# Stepwise mutation of an antibody Fv against a LuxR family regulator

The target is a LuxR family transcriptional regulator from Rubrobacter taiwanensis (residues unprefixed): MSTEQALEYALSEEEPPPPPEPRRAPDYLTRREREVATLAAQGFTNHRIAAELSISEYTVANHLRSILKKLGLRSRAQIPSRL

Starting Fv (heavy chain H: and light chain L:, each numbered sequentially): VH: QVQLVQSGAEVKKPGASVKVSCKASGYNFTKYYLHWVRQAPGQGLEWMGWISPNGSEKNFAQIFQGRVTLTRDTSISTAYMDLNRLKSDDTAVYYCARLGQDFEENFPLGMDVWGAGTTVTVSS VL: DIQMTQSPSSLSASVGDRVTITCQASQDIGENVNWYQQQPGKAPKLLIYDADTLHTGVPSRFSGSGSGTDFTFTISSLQPEDIGTYYCQQNYEGVTFGGGTKLEIK

Predicted complex (target, then binder):
């Protein structure tokens, strides 16, 4: 599986089967958070991300806050380093 | 200092409409989202919708789609909530609330300033 | 819609008690939960945002925790002025309040 295919899989609605463990690591993004993070890493503005995903800029801002907190980052400019 | 002042109580008949105003002071009205939340007697909080800082975006709870209109007039720092086709179960206290914001990161901080509420009574 | 199931619906406790209130989201919402206090006859007041961050001016006896679907609000030592109803609220997609927890002081 190439890096691009792994990213596409991670952004899809399909998740890999979990092992028989109670929880995933807390730094894993939800599906929507992965979509927002990928677009943010490409340099899209909140307005453009909102348009691409058919959600509000308000919702994009909330997802970005969660993404930065989960990844231990201080700004959106750092997101590419963790994808 | 930061304040949201709401219009006075309203008594309406079923089928009518109501318009509640929310006048802001003590902050830059044009920089913040405003939420509308209602509370029926003895019940919990029910989110109705929000309007964006410049008024270009709006979002509503599904149960209010098509019945509620949110507007804002920046010249007088005032937001409005219009609810039409009133029913008796629309009897509630209606609050406006400002969404707090971290301007360095532009992140929402929750509804940090609330109006005192406007009682709307719908009775036949 | 994302549903927020809050429990208990009511509780009664003594001054000095540790109080715990929970909310469960119908899906993973990360840390996108806020907590509000509504004292009788008053508008709601923001206490905690982003699951665990204390709003400015809120006493340190209030705290929050959780991630994903399960969230906890705690008062470490109940005070007489803490009477009221407490609400969780998600802002992950749309906005939804929990049903509330009415807190009475014995």
């Amino acid at each position: 599986m190439s890096t691009e295919q792994a990213l596409e899989y991670a952004l899809s609605e399909e998740e890999p089967p979990p092992p028989p463990e109670p929880r995933r690591a807390p730094d894993y993004l939800t599906r929507r958070e992965r979509e927002v993070a990928t677009l943010a890493a490409q340099g899209f503005t909140n307005h453009r991300i909102a348009a691409e995903l058919s959600i509000s800029e308000y919702t994009v801002a909330n997802h970005l806050r969660s993404i930065l907190k989960k990844l231990g980052l201080r700004s959106r400019a750092q997101i590419p380093s963790r994808l | 200092q930061v304040q949201l002042v709401q219009s006075g109580a309203e008594v309406k008949k079923p089928g009518a409409s109501v318009k509640v105003s929310c006048k802001a002071s003590g902050y830059n009205f044009t920089k913040y989202y405003l939420h509308w939340v209602r509370q029926a007697p003895g019940q919990g909080l029910e989110w109705m919708g929000w309007i964006s800082p410049n008024g270009s975006e709006k979002n509503f709870a599904q149960i209010f789609q098509g019945r509620v209109t949110l507007t804002r007039d920046t010249s007088i720092s005032t937001a409005y909530m219009d609810l039409n086709r009133l029913k008796s179960d629309d009897t509630a206290v209606y609050y406006c609330a400002r969404l707090g914001q971290d301007f360095e990161e532009n992140f929402p901080l929750g509804m940090d300033v609330w109006g005192a509420g406007t009682t709307v009574t719908v009775s036949s | 819609d994302i549903q927020m199931t809050q429990s208990p619906s009511s509780l009664s406790a003594s001054v000095g008690d540790r109080v715990t209130i929970t909310c469960q989201a119908s899906q993973d919402i990360g840390e996108n939960v806020n907590w509000y206090q509504q004292q009788p006859g008053k508008a709601p007041k923001l206490l905690i945002y982003d699951a665990d961050t204390l709003h400015t001016g809120v006493p340190s006896r209030f705290s929050g925790s959780g991630s994903g679907t399960d969230f906890t609000f705690t008062i470490s030592s109940l005070q007489p002025e803490d009477i009221g109803t407490y609400y969780c609220q998600q802002n992950y997609e749309g906005v939804t309040f929990g049903g509330g927890t009415k807190l009475e002081i014995k």

All structures and binding changes here are computed predictions, not experimental observations.

## Step 1: H:Y33E and L:D28S

H:Y33 in CDR-H1 packs against target Y58, while L:D28 in CDR-L1 grazes T30. These mutations sharply reduce predicted binding relative to the starting design, our first incumbent. No reliable pose emerges. Replacing a ring with a carboxylate near target E57 is a plausible cause, though the pairing prevents a firm assignment.

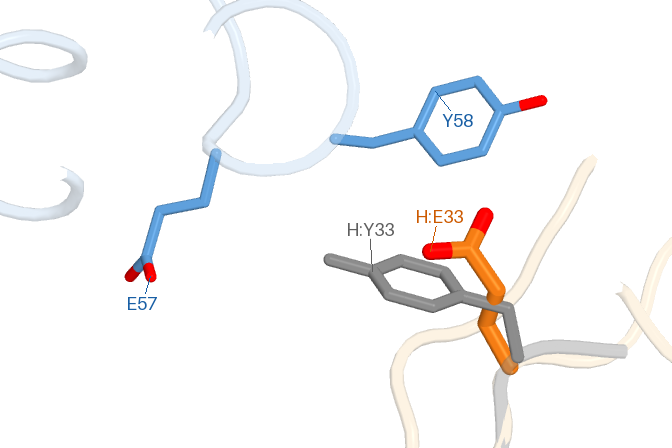
H:Y33E overlaid on the earlier pose near E57 and Y58, with the old side chain gray, the new one orange and target residues blue. Each close-up shows one of several predicted models, with close polar atoms joined by dashes; the text follows the consensus of the predictions, so the two can differ.

## Step 2: L:N32M

L:N32 in CDR-L1 hydrogen-bonds to R65. The methionine form is predicted to perform on a par with the incumbent, which stays. It rests against E33, N62 and H63, while L:D50 loses its salt bridge to K69. Added packing may offset the lost polar contacts.

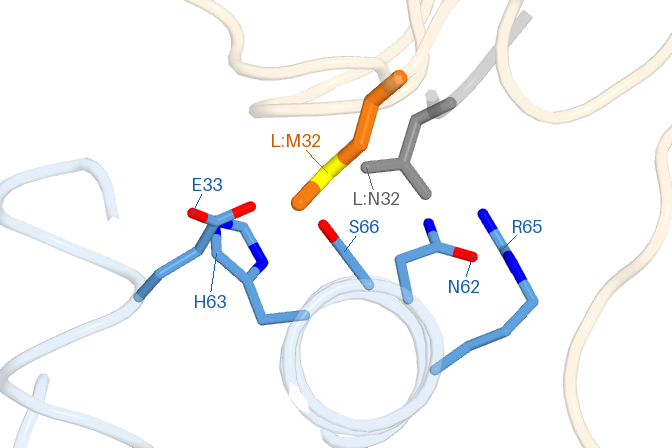
L:N32M with E33, N62, H63 and R65.

## Step 3: L:N32Q and L:N91G

L:N32 bonds to R65, and L:N91 in CDR-L3 packs against and hydrogen-bonds to N62. Together, the mutations improve predicted affinity, giving a new incumbent. L:Q32 hydrogen-bonds to E33 and H63 and touches N62 and S66; L:G91 keeps only the backbone bond to N62. Glutamine's longer reach and polar tip probably suit this site, but neither mutation is tested alone.

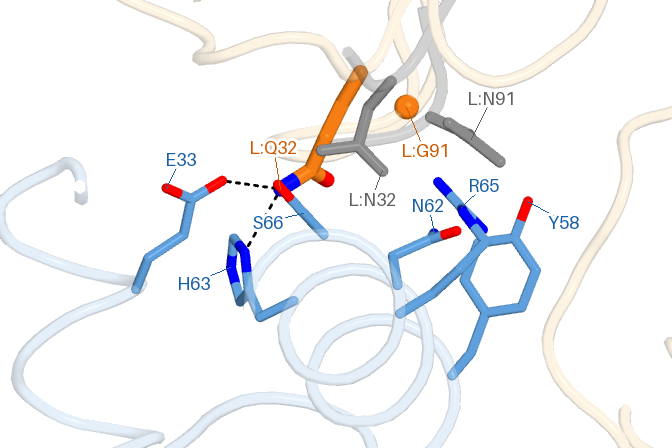
L:N32Q and L:N91G among E33, N62, H63, R65 and S66.

## Step 4: H:P108S and L:D28S

H:P108 in CDR-H3 sits against A61 and N62, its backbone bonded to R65; L:D28 brushes T30. Here, predicted binding deteriorates badly, and the model cannot settle on a pose. Losing proline's rigid ring is the likelier cause, since L:D28 has so little contact.

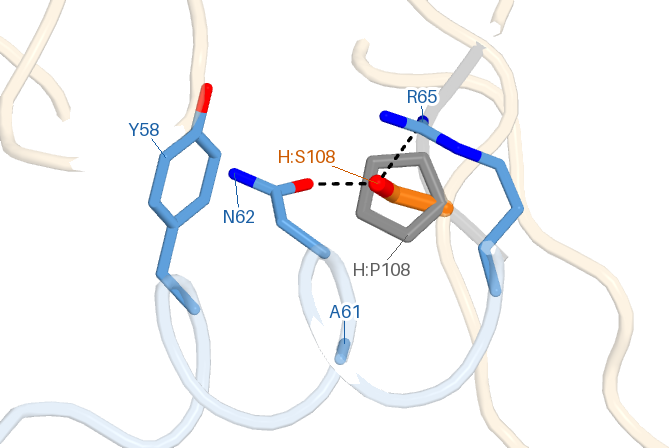
H:P108S near Y58, A61, N62 and R65.

## Step 5: L:Y92W

L:Y92 in CDR-L3 hydrogen-bonds to T30 and lies against T30, R32 and H63. Tryptophan reduces predicted binding. It keeps that packing and reaches E33, but the T30 bond disappears, as does L:Q32's bond to E33. The larger ring seems to disturb a polar network that tyrosine fits.

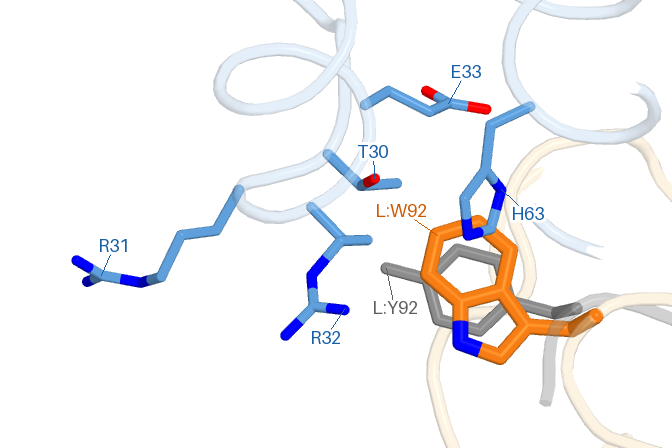
L:Y92W beside T30, R32, E33 and H63.

## Step 6: H:H35Y

H:H35 in CDR-H1 both packs against and hydrogen-bonds to Y58. The tyrosine form is predicted to perform worse than the incumbent. It retains both interactions, yet H:P108 loses its bond to R65, and L:Q32 its bonds to E33 and H63. The extra bulk may shift the whole Fv.

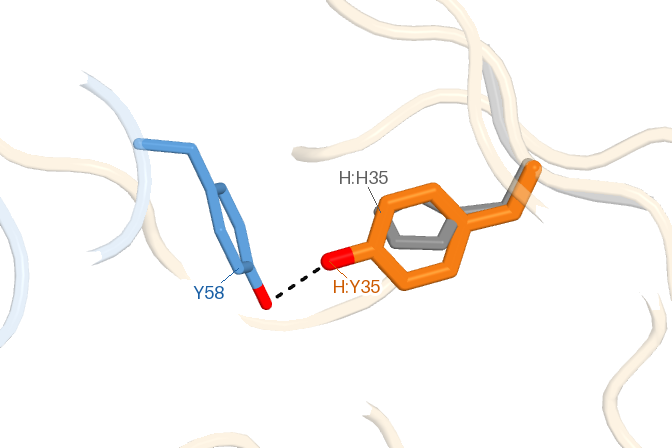
H:H35Y next to Y58.

## Step 7: H:Y33K and H:L99R

H:Y33 and the CDR-H3 residue H:L99 both press on Y58. With these mutations, predicted affinity is severely compromised, and no trustworthy pose remains. Long, positively charged side chains probably make poor walls around this ring, though either could be responsible.

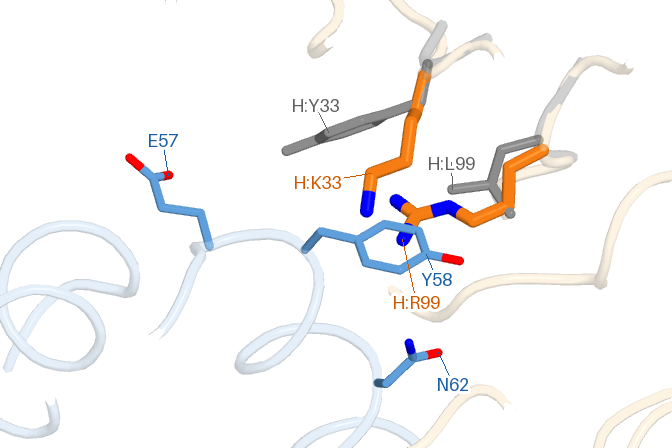
H:Y33K and H:L99R superimposed on the earlier pose near E57, Y58 and N62.

## Step 8: H:Y33W and L:E31R

H:Y33 contacts Y58, and L:E31 in CDR-L1 forms a salt bridge with K69. Predicted binding deteriorates steeply, leaving no dependable pose. Tryptophan could crowd Y58, or arginine could be repelled by K69 and K70; this pair cannot separate the explanations.

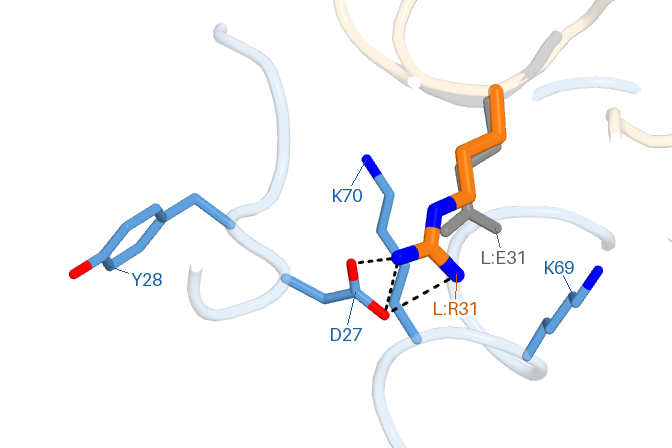
L:E31R near D27, Y28, K69 and K70.

## Step 9: L:Q27D

L:Q27 in CDR-L1 has no persistent target contact. The mutation does essentially nothing to predicted binding and is not kept. Aspartate finds no steady partner either, which probably explains the indifference.

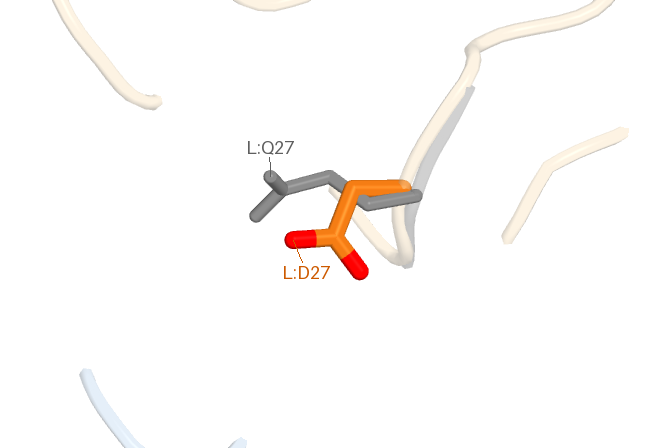
L:Q27D with the old binder overlaid on the new pose and no target residue close enough to draw.

## Step 10: H:H35Y and H:F107Y

H:H35 engages Y58, while H:F107 in CDR-H3 covers L64, R65 and L68. This form is predicted to perform worse than the incumbent. H:Y107 contacts A61 and R65 but leaves both leucines, and L:Q32 again loses its bonds to E33 and H63. H:H35Y was unfavorable alone, so the hydroxyl at H:107 need not be to blame.

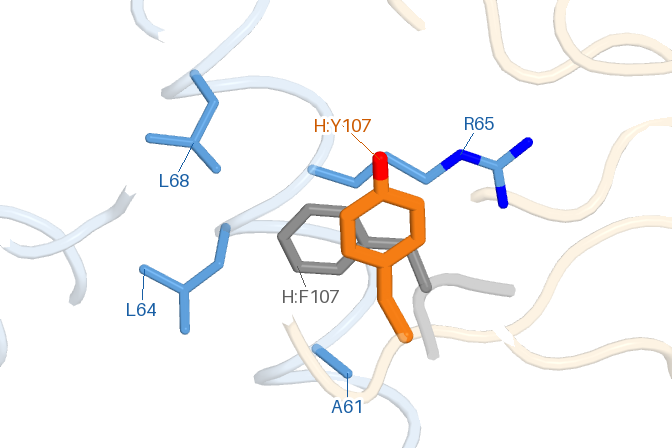
H:F107Y beside A61, L64, R65 and L68.

## Step 11: H:P108A

H:P108 contacts A61 and N62 and bonds through its backbone to R65. With alanine, predicted affinity is compromised. The packing survives, but the backbone bond now goes to A61. New bonds from H:E105 to S75 and R76 evidently do not compensate. As in step 4, proline may be needed to hold the loop's shape.

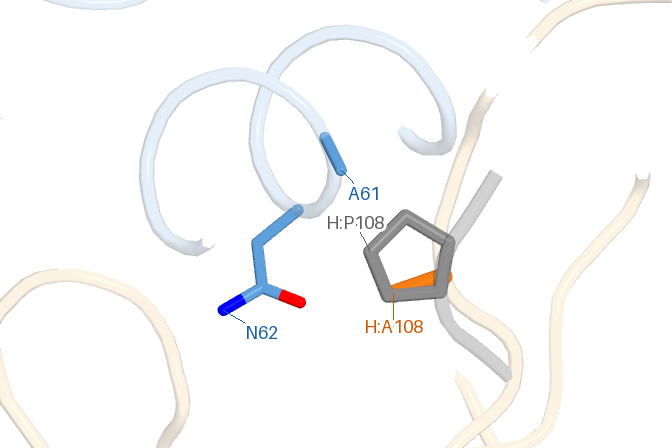
H:P108A near A61 and N62, with the old binder overlaid on the new pose.

## Step 12: H:E105M and L:D28S

H:E105 in CDR-H3 only skims R74, as L:D28 does T30. Predicted binding deteriorates. H:M105 packs against R74, and L:S28 remains marginal. Removing negative charges may hurt against this basic surface, but the contacts offer no clear explanation.

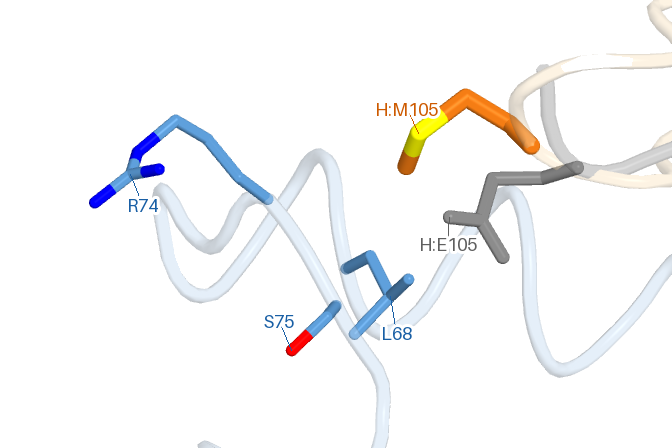
H:E105M near L68, R74 and S75.

## Step 13: H:L99D

H:L99 makes a purely nonpolar contact with Y58. Aspartate greatly improves predicted binding, and this variant becomes the incumbent. H:D99 keeps the packing and adds a hydrogen bond to Y58, while H:P108 gains contact with Y58 and H:F107 with A61. A short acceptor for the tyrosine hydroxyl apparently outweighs losses elsewhere, including the L:D50 salt bridge to K69.

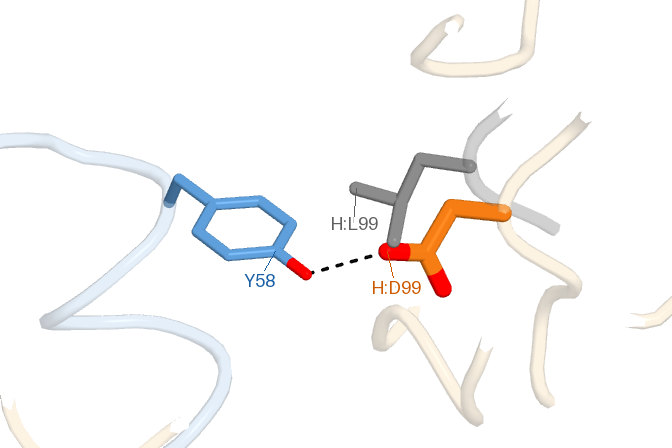
H:L99D next to Y58.

## Step 14: L:E31Q

L:E31 forms a salt bridge with K69 and touches K70. The glutamine form is predicted to perform on a par with the incumbent, so glutamate stays. L:Q31 hydrogen-bonds to K69, suggesting that a neutral polar partner suffices here.

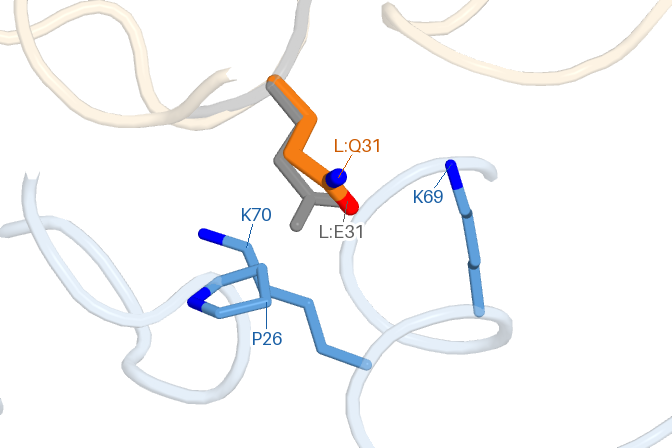
L:E31Q near P26, K69 and K70, with the old binder overlaid on the new pose.

## Step 15: L:G30R and L:Y92F

L:G30 in CDR-L1 lies just within reach of T30 and K70. L:Y92 bonds to T30 and, through its backbone, to H63. Predicted affinity is drastically compromised, with no credible pose. Arginine adds bulk and positive charge near K70, while phenylalanine lacks tyrosine's hydroxyl; either could matter.

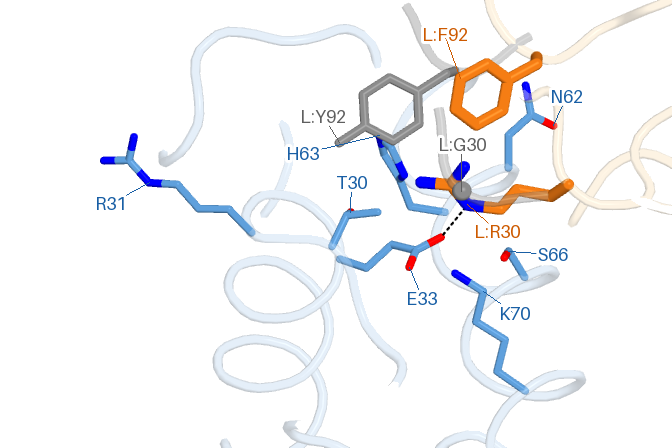
L:G30R and L:Y92F around T30, E33, H63 and K70.

## Step 16: H:E57R and L:Q32L

H:E57 in CDR-H2 sits against the like-charged target E57, and L:Q32 bonds to E33 and H63. Predicted binding deteriorates. H:R57 gains a salt bridge to E57 and a hydrogen bond to target H47, but L:L32 merely packs against N62 and S66. Losing glutamine's bonds may outweigh the better charge pairing, although the effects are not separated.

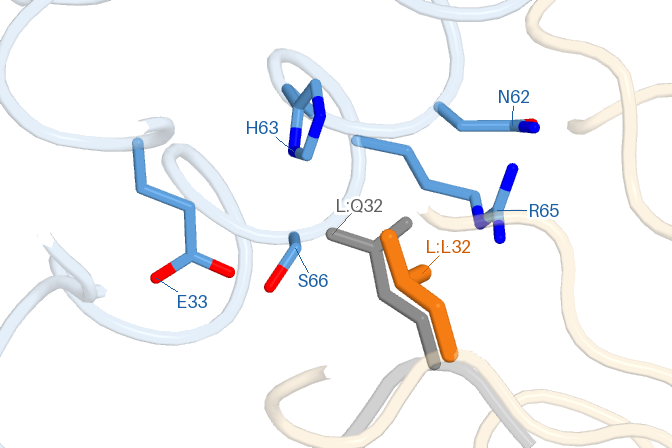
L:Q32L among E33, N62, H63 and S66.

## Step 17: H:F107L and L:G91N

H:F107 covers A61, L64, R65 and L68, and L:G91 makes a backbone bond to N62. The pair improves predicted binding and is carried forward. H:L107 gives up L68, while H:F103 now packs against R65, L68 and K69. The restored L:N91 touches N62 and hydrogen-bonds to R65. The smaller leucine may make room for H:F103, but either mutation could supply the gain.

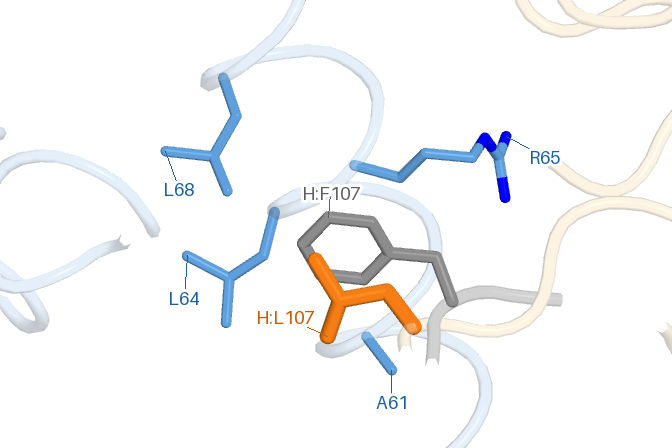
H:F107L beside A61, L64, R65 and L68.

## Step 18: L:D28M and L:Y92P

L:D28 brushes T30, whereas L:Y92 is anchored against T30, R32 and H63. This form is predicted to perform far worse than the incumbent. L:M28 finds no lasting contact, L:P92 only grazes T59, N62 and H63, and L:Q32 loses its bond to E33. Removing the tyrosine is the likelier cause, in line with step 5.

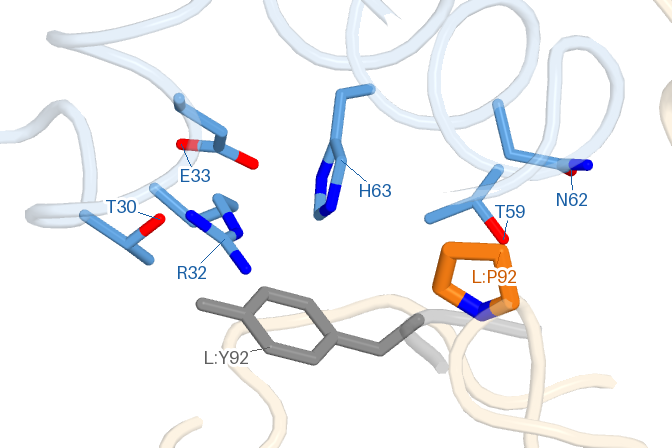
L:Y92P near T30, R32, T59, N62 and H63.

## The final design

The best design comes from step 17. It differs from the start by H:L99D, H:F107L and L:N32Q, and is predicted to bind far better, with a confidently modelled interface.

Final sequence: VH: QVQLVQSGAEVKKPGASVKVSCKASGYNFTKYYLHWVRQAPGQGLEWMGWISPNGSEKNFAQIFQGRVTLTRDTSISTAYMDLNRLKSDDTAVYYCARDGQDFEENLPLGMDVWGAGTTVTVSS VL: DIQMTQSPSSLSASVGDRVTITCQASQDIGEQVNWYQQQPGKAPKLLIYDADTLHTGVPSRFSGSGSGTDFTFTISSLQPEDIGTYYCQQNYEGVTFGGGTKLEIK

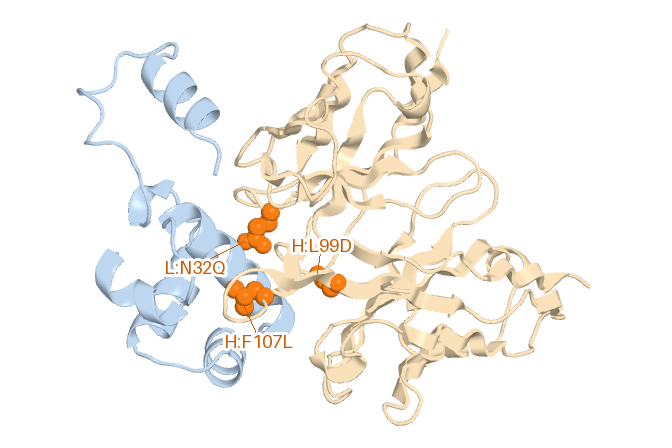
The final complex, with the target pale blue, the binder pale orange and side chains that differ from the start as orange spheres.

## What this target wants from a binder

The predictions favor a binder that grips the helix running from Y58 to K70. Around Y58, they favor the rings of H:Y33, H:H35 and H:W50, plus a short hydrogen-bond acceptor at H:99, where aspartate gives the clearest single gain. Along A61, L64, R65 and L68, they favor proline at H:108 and hydrophobic cover from H:L107 and H:F103. In the final model, H:D102, H:E104 and H:E105 extend the interface to R74, S75 and R76.

On the light chain, the predictions favor polar partners: L:Q32 for E33 and H63, L:Y92 for T30 and H63, and L:N91 for N62 and R65, although glycine is also workable at L:91. Acidic L:D50, L:D52 and L:E31 meet the basic R65 and K69, with glutamine an equal substitute at L:31.

The predictions argue against enlarging H:H35 or replacing H:P108 or L:Y92. Replacing H:Y33 and adding positive charge at H:99, L:30 or L:31 also look risky, though that evidence comes only from paired mutations.